The target is the Rib/alpha-like domain-containing protein from Ligilactobacillus agilis.

Target sequence: DENGKTQADKNDAKATDGLTTDLNKVPAAKDSVTVTDPDKKPVTDFEANWTKEPDVSKPGKSTGTVEITYPDGSKETVEVPVTVRDENGKTQADKNDAKATDGLTTDLNKVPAAKDSVTVTDPDKK

Starting minibinder sequence: SDRRAEFMKELTRGLLELVERPQDRALLRILLEFLEANEGKSISDRDWREIYRVAFEVVRRFLAQ

Folding the sequences together gives this model.
């Protein structure tokens, strides 16, 4: 290309935060990554495939590798951590909680506001 | 005017209070950050189409649960 930049070079691809799945179910590769362009817009026009599937045969953390292919033919890979739930739909954190705050529900609105992603909730719920 | 942007910000904030699927929550956060960063700016018709598509798919998946 003229500027030496492909879509893979320009876009920012990351593993989807907090990815969980049921035992023995490999998550869709396209749902396992999130991509933004240089203007921070969400990018969804790409193909994604596991080049290494996470091990979903037992509960706990596993890591897979997703290859992203953009319309210009460029490619990149992303390492994706996945947390596999047990047969009852529980994570290890759920089993350890002993009735503390429900661990799985903490993602709703309990994420600390001081982090980089939550400033947008600050101004005004109106 | 920018009424679409204000509506979409409010919708996205509301969806973040309801949606539990982490993949969809990540998309909603990205969308909200984009809308906040472009507050007061003109958003192209192509970008609006992508915004609507992302939000619609999140709603569709949420309602299918």
């Amino acid at each position: 290309d003229e500027n030496g930049k492909t879509q893979a070079d320009k876009n920012d691809a990351k593993a989807t935060d907090g990815l969980t799945t049921d035992l023995n179910k490999v998550p869709a590769a396209k749902d396992s990554v999130t991509v933004t362009d240089p203007d921070k817009k969400p990018v969804t026009d790409f193909e994604a495939n596991w080049t290494k599937e996470p091990d979903v045969s037992k509960p706990g953390k596993s890591t897979g590798t997703v290859e992203i292919t953009y319309p210009d033919g460029s490619k990149e890979t992303v390492e994706v951590p996945v947390t596999v739930r047990d047969e009852n739909g529980k994570t290890q954190a759920d089993k350890n909680d002993a009735k503390a705050t429900d661990g799985l529900t903490t993602d709703l609105n309990k994420v600390p506001a001081a982090k980089d992603s939550v400033t947008v909730t600050d101004p005004d719920k109106k | 005017s920018d009424r679409r942007a204000e509506f979409m910000k409010e919708l996205t904030r509301g969806l973040l209070e309801l949606v539990e699927r982490p993949q969809d929550r990540a998309l909603l956060r990205i969308l909200l950050e984009f809308l906040e960063a472009n507050e007061g700016k003109s958003i192209s018709d192509r970008d609006w189409r992508e915004i609507y598509r992302v939000a619609f798919e999140v709603v569709r998946r949420f309602l299918a649960q």

No experiment stands behind what follows: structures and binding outcomes alike are computed predictions.

## Round 1: Leu27His

Leu27, in the binder's second helix, has no lasting contact with the target. Changing it to histidine yields a much tighter predicted binder, which becomes the parent sequence.

His27 only grazes the target's Thr34, Pro42 and Thr44, but the binder shifts position. Its Pro22 now meets target Leu19, its Ala26 meets Thr34, and its Gln23 hydrogen-bonds to the backbone of Lys30. The gain may come from this reseating more than from the histidine's own contacts.

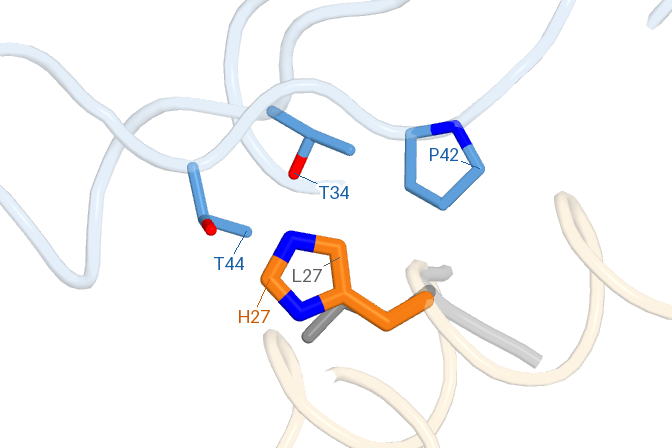
Leu27His near target Thr34, Pro42 and Thr44, with the old side chain gray, the new one orange and target residues blue. The close-ups each come from a single predicted structure, whose polar contacts are dashed; some don't hold up in repeat predictions, and the text doesn't count them.

## Round 2: Gln23Tyr, Phe34Trp, Asp47Arg and Glu50Tyr

In the binder's second helix, Gln23 hydrogen-bonds to the target backbone at Lys30 and Val33 and rests against Asp31, while Phe34 lies against Lys41. In the third helix, Asp47 forms a salt bridge with that lysine, and Glu50 sits near the target's like-charged Asp37. Against the parent sequence, the four changes likely lose heavily on binding.

The variant has no reliable predicted placement on the target. Arg47 would put a positive charge beside Lys41, but the loss cannot be assigned to any one change.

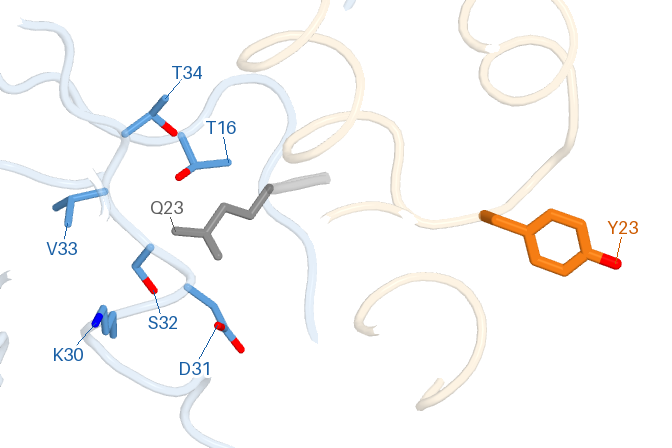
Gln23Tyr, overlaid on the parent pose, with target Thr16 and Lys30 through Thr34.

## Round 3: His27Phe

The binder's His27 brushes target Thr34, Pro42 and Thr44. Replacing it with phenylalanine is predicted to hurt binding badly.

No dependable binding arrangement emerges. Since leucine also does worse than histidine, this spot beside two threonines may favor some polarity over a purely hydrophobic side chain.

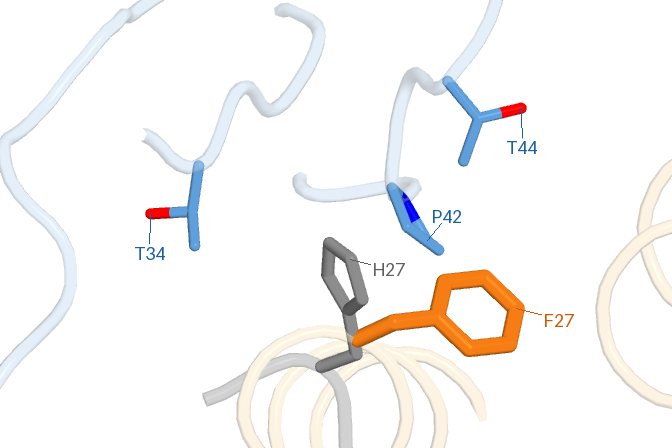
His27Phe beside target Thr34, Pro42 and Thr44.

## Round 4: Gln23Asn

The binder's Gln23 reaches the target backbone at Lys30 and Val33 and leans on Asp31. Gln23Asn yields a far tighter binder in the prediction and is carried into the parent sequence.

Asn23 still leans on Asp31, and it hydrogen-bonds to Thr16 and to the backbone of Asp31 and Val33. Binder Ala26 loses touch with Thr34. Asparagine offers the same amide on a side chain one carbon shorter, which probably fits these partners better and has less flexibility to give up on binding.

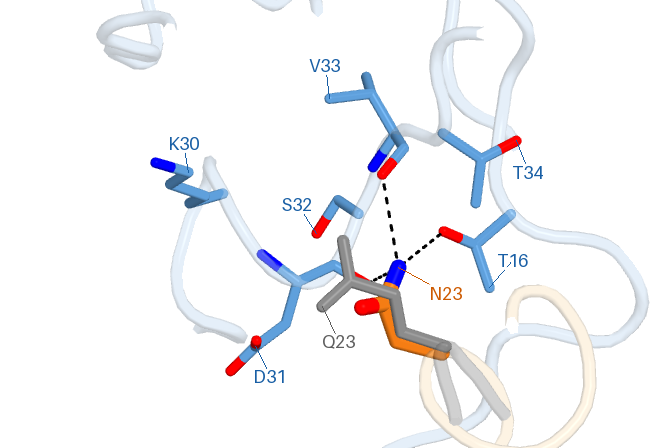
Gln23Asn among target Thr16 and Lys30 through Thr34.

## Round 5: Asp47Trp

The binder's Asp47 lies against target Lys41 and pairs with its charge. Against the parent sequence, Asp47Trp likely loses on binding by a wide margin.

The complex can no longer be modelled with confidence. Tryptophan can lie along a lysine but cannot form a salt bridge, so the lost charge, the added bulk or both may be responsible.

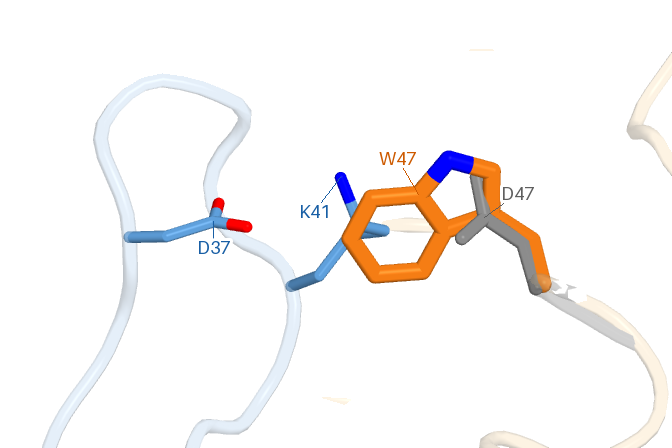
Asp47Trp, overlaid on the parent pose, near target Asp37 and Lys41.

## Round 6: Phe34Met

The binder's Phe34 rests against Asp39 and Lys41 in a target loop. Methionine in its place greatly hurts predicted binding.

The binder finds no convincing seat. Methionine is also hydrophobic, which suggests that shape matters: a flat, rigid ring may support the lysine's long side chain better than a flexible chain can.

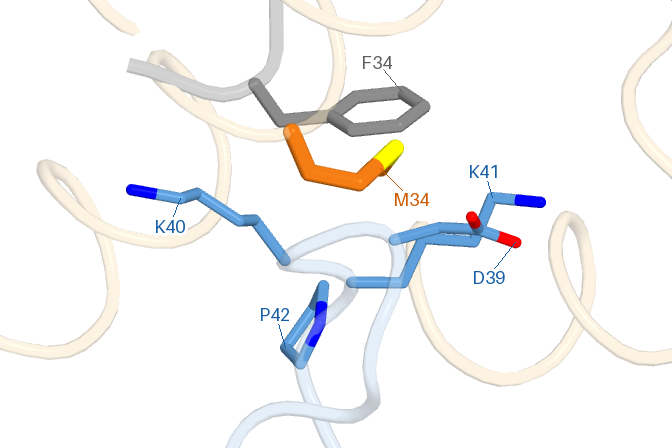
Phe34Met beside target Asp39, Lys40, Lys41 and Pro42.

## Round 7: Phe34Arg

The same binder ring, lying against target Asp39 and Lys41, now becomes arginine. This yields a much looser predicted binder.

Again the placement is uncertain. Arginine could in principle pair with Asp39, but it would also bring positive charge close to Lys40 and Lys41. As with methionine, losing the ring is a plausible cause.

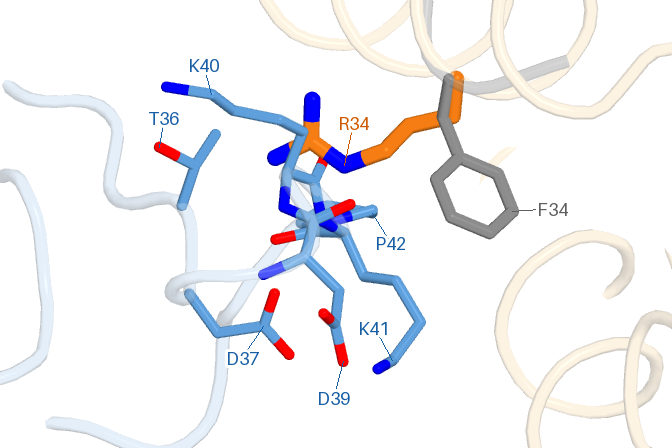
Phe34Arg, overlaid on the parent pose, with target Thr36, Asp37 and Asp39 through Pro42.

## Round 8: Ile30Gln, Leu31Val, Phe34Tyr and Asp47Trp

The binder's Ile30 covers target Thr34, Thr36 and Pro42, and its Leu31 also touches Pro42. Phe34 meets Asp39 and Lys41, and Asp47 pairs with Lys41. Against the parent sequence, this set is expected to lose heavily on binding.

No trustworthy complex results. The first two changes reduce the hydrophobic surface offered to Pro42, but Asp47Trp is very damaging alone, so little can be learned about its companions.

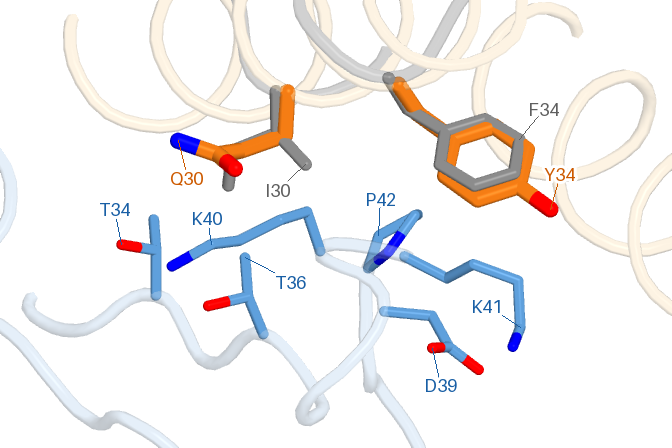
Ile30Gln and Phe34Tyr, overlaid on the parent pose, with target Thr34, Thr36 and Asp39 through Pro42.

## Round 9: Asn23Val, His27Ser, Phe34Gln and Asp47Trp

The binder's Asn23 hydrogen-bonds to target Thr16, Asp31 and Val33, and His27 skims Thr34, Pro42 and Thr44. Phe34 and Asp47 both engage Lys41, with Phe34 also touching Asp39. Together, these changes sharply hurt computed binding.

The model cannot settle on a placement. Valine has no side-chain group for hydrogen bonding, and both partners of Lys41 are replaced, so several causes are possible.

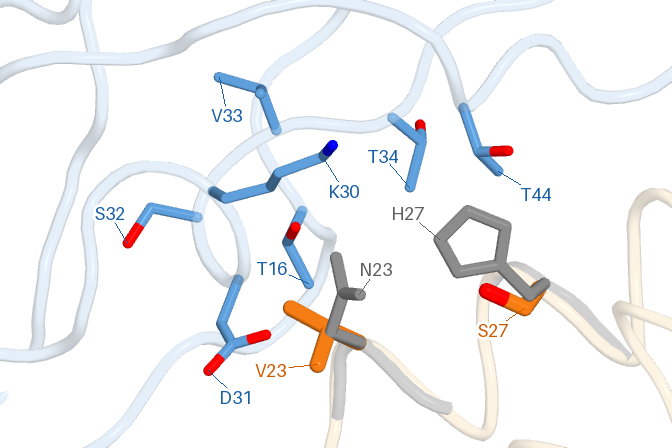
Asn23Val and His27Ser, overlaid on the parent pose, with target Thr16, Lys30 through Thr34, and Thr44.

## Round 10: His27Gln, Asp47Trp, Arg53Ser and Val54Tyr

The binder's His27 lightly meets target Thr34, Pro42 and Thr44. Along the third helix, Asp47 pairs with Lys41, Arg53 hydrogen-bonds to Thr44, and Val54 touches Pro42. The combination yields a far looser binder in the model.

The binder docks in a shifted position. Gln27 grazes Val33, Thr34 and Pro42, Trp47 lies against Lys41 without a salt bridge, Ser53 loses the target, and Tyr54 meets Thr44. Binder Leu31 leaves Pro42, and Phe34 leaves Asp39. The lost charge pair and reduced cover over Pro42 may both contribute, though this round isolates neither.

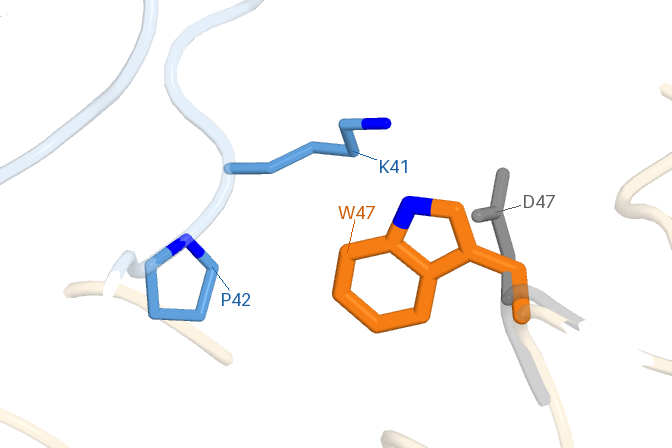
Asp47Trp with target Lys41 and Pro42, the old binder overlaid on the new pose.

## Round 11: Glu50Gln

In the current parent sequence, the binder's Glu50 makes no steady contact with the target. Against that parent, Glu50Gln likely ties on binding, and it is not kept.

Gln50 hydrogen-bonds to the backbone of target Pro42, while binder Arg53 loses its bond to Thr44. The two effects may cancel, or both may simply be small.

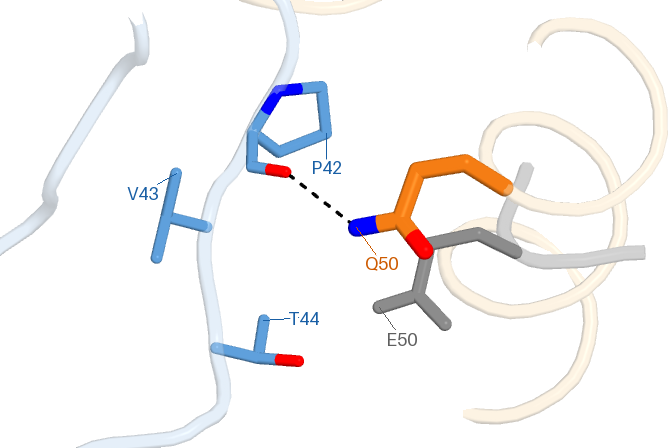
Glu50Gln near target Pro42, Val43 and Thr44.

## Round 12: Asn23Lys

The binder's Asn23 hydrogen-bonds to target Thr16 and the backbone of Asp31 and Val33. Lysine here is predicted to hurt binding severely.

No credible docked structure remains. Although the nearby Asp31 is negative, lysine is long and can only donate hydrogen bonds, whereas an amide both donates and accepts. With glutamine also trailing asparagine, the site appears to select for both length and bonding pattern.

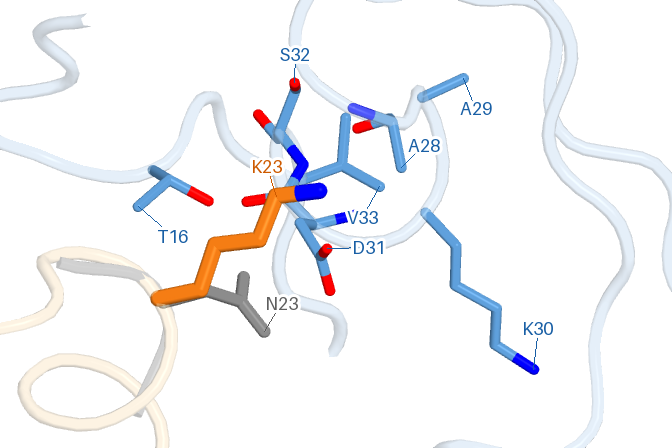
Asn23Lys, overlaid on the parent pose, with target Thr16 and Ala28 through Val33.

## Round 13: Pro22Thr

Pro22, at the start of the binder's second helix, sits against target Gly18 and Leu19. Pro22Thr yields a much looser predicted binder.

Its position on the target is unresolved. Proline offers a small nonpolar surface and restricts the backbone, so it may both fit this loop and hold the neighboring Asn23 in place.

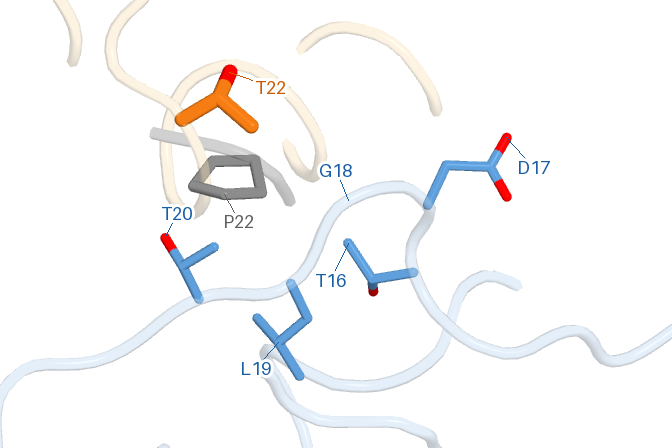
Pro22Thr, overlaid on the parent pose, beside target Thr16 through Thr20.

## Round 14: Arg53His

The binder's Arg53 hydrogen-bonds to target Thr44. Against the parent sequence, Arg53His likely ties on binding, and arginine stays.

His53 makes only glancing contact with Thr44. The original hydrogen bond therefore seems to contribute little, as is common where water can supply the same interaction.

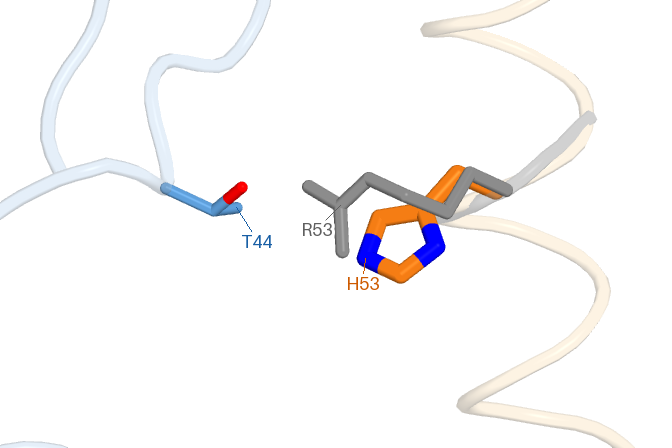
Arg53His beside target Thr44.

## Round 15: Glu50Tyr

The binder's Glu50, with no persistent target partner, now becomes tyrosine. The change hurts predicted binding greatly.

Tyr50 nevertheless lies against target Pro42 and hydrogen-bonds to Thr44 and to the backbone of both residues. Elsewhere, binder Phe34 loses Asp39 and Arg53 loses Thr44. Since glutamine is tolerated, the ring's bulk may disturb the surrounding fit, but the contacts do not fully explain so large a loss.

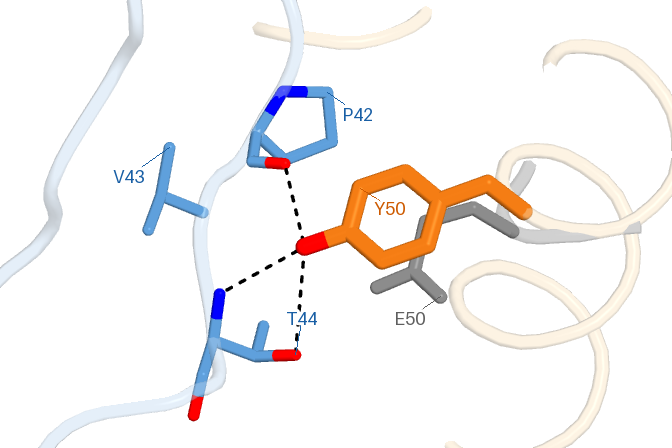
Glu50Tyr near target Pro42, Val43 and Thr44.

## Round 16: His27Asn

The binder's His27 lies at the fringe of target Thr34, Pro42 and Thr44. His27Asn yields a looser binder in the prediction.

Asn27 grazes the same residues, but binder Pro22 loses Leu19 and Arg53 loses Thr44. Binder Glu50 gains a salt bridge with Lys41 while approaching the like-charged Asp37, and Asp47 similarly approaches Asp39. Polarity alone appears insufficient at position 27, where histidine's combination of ring shape and polarity may set how the binder sits.

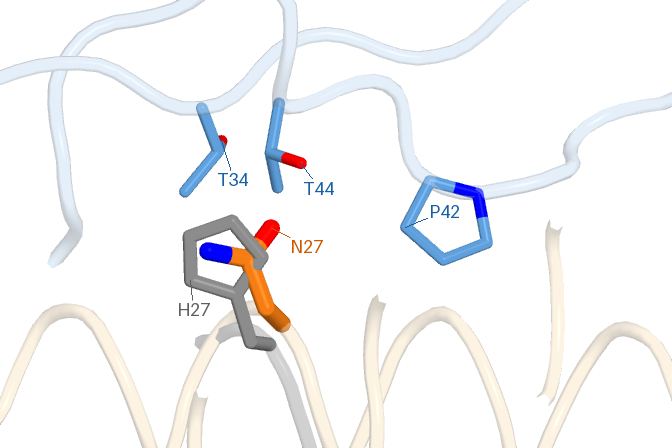
His27Asn beside target Thr34, Pro42 and Thr44.

## Round 17: Thr12Val, Gly14Phe, Arg21Gln and Tyr52Phe

Thr12 and Gly14 in the binder's first helix, and Tyr52 in its third, have no regular target contacts. Arg21, in a binder loop, forms a salt bridge with target Asp31. Against the parent sequence, this group likely wins on binding, and all four changes are carried forward.

Val12, Phe14 and Phe52 stay clear of the target. Gln21 only brushes Asp31, whose salt bridge passes to binder Arg61, and binder Ile30 loses Thr34. The new charge pairing may help, or the binder's own fold may be steadier, since glycine is a poor helix former. No single change can be credited.

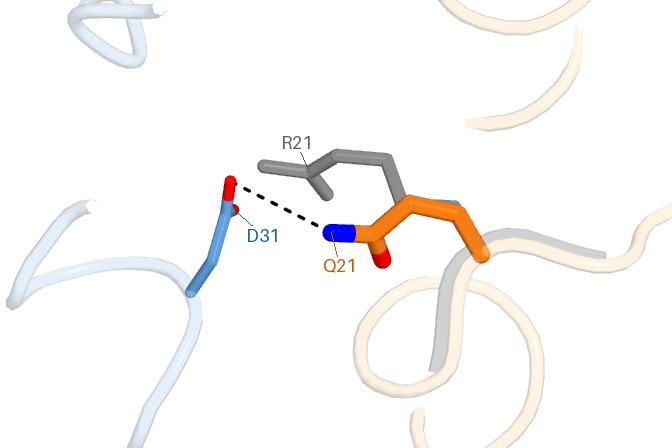
Arg21Gln beside target Asp31, the old binder overlaid on the new pose.

## Round 18: Arg53Tyr

In the new parent sequence, the binder's Arg53 still hydrogen-bonds to target Thr44. Tyrosine here neither helps nor hurts predicted binding appreciably, and it is not adopted.

Tyr53 just skims Thr44, while binder Ile30 regains Thr34. As with histidine, the result suggests that this hydrogen bond is dispensable.

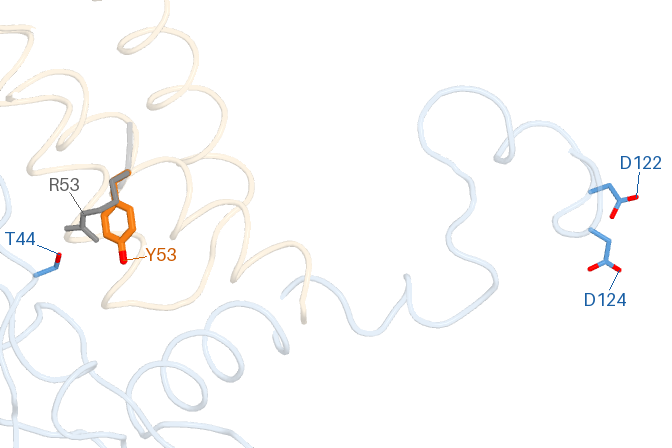
Arg53Tyr with target Thr44, Asp122 and Asp124.

## Round 19: Pro22Thr, Ile30Phe, Asp47Gln and Arg61Gln

The binder's Pro22 touches target Leu19, and its Ile30 covers Thr36 and Pro42. Asp47 and Arg61 form salt bridges with Lys41 and Asp31, respectively. These changes yield a far looser predicted binder.

No well-defined complex is found. The glutamines cannot make either salt bridge, and phenylalanine may crowd Pro42, but Pro22Thr, already very damaging in round 13, could account for the loss alone.

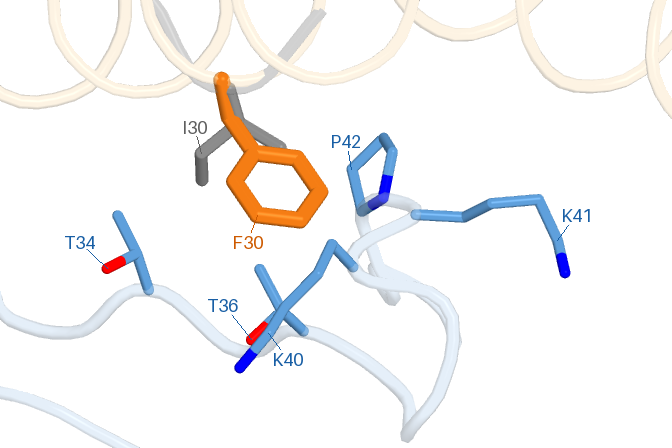
Ile30Phe, overlaid on the parent pose, with target Thr34, Thr36, Lys40, Lys41 and Pro42.

## The resulting design

The best design comes from round 17 and carries Thr12Val, Gly14Phe, Arg21Gln, Gln23Asn, Leu27His and Tyr52Phe. Its interface is confidently modelled, and it is predicted to bind far better than the starting minibinder.

Final sequence: SDRRAEFMKELVRFLLELVEQPNDRAHLRILLEFLEANEGKSISDRDWREIFRVAFEVVRRFLAQ

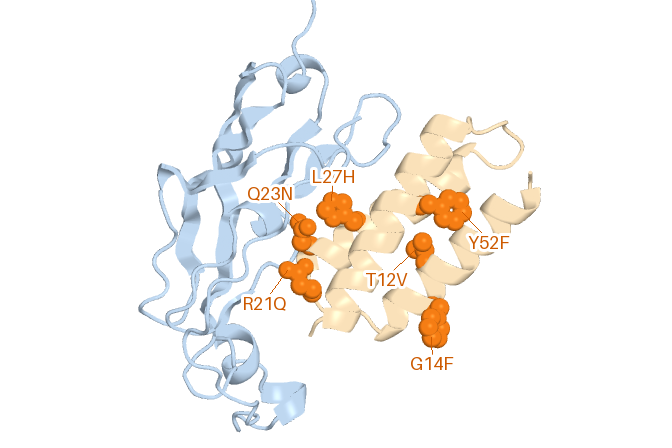
The final complex, with the target pale blue, the binder pale orange and side chains that differ from the start as orange spheres.

## What the target wants

At one end of the interface, the predictions favor a short amide at binder position 23, where asparagine bonds to target Thr16 and the backbone of Asp31 and Val33. They favor proline next to it at 22, against Leu19. At 27, histidine does better than leucine, phenylalanine or asparagine despite its light contacts.

At the other end, they favor meeting target Lys41 with both a phenylalanine ring from binder position 34 and an aspartate from 47. Between the ends, the binder's aliphatic Ile30, Leu31 and Val54 cover target Pro42, and its Arg61 pairs with Asp31, although none of these is tested alone. Binder position 53 accepts histidine or tyrosine, and 50 accepts glutamine.

The predictions argue against threonine at binder position 22, lysine at 23, methionine or arginine at 34, tryptophan at 47 and tyrosine at 50. They favor side chains that preserve the fit of the whole interface, even over those that add contacts of their own.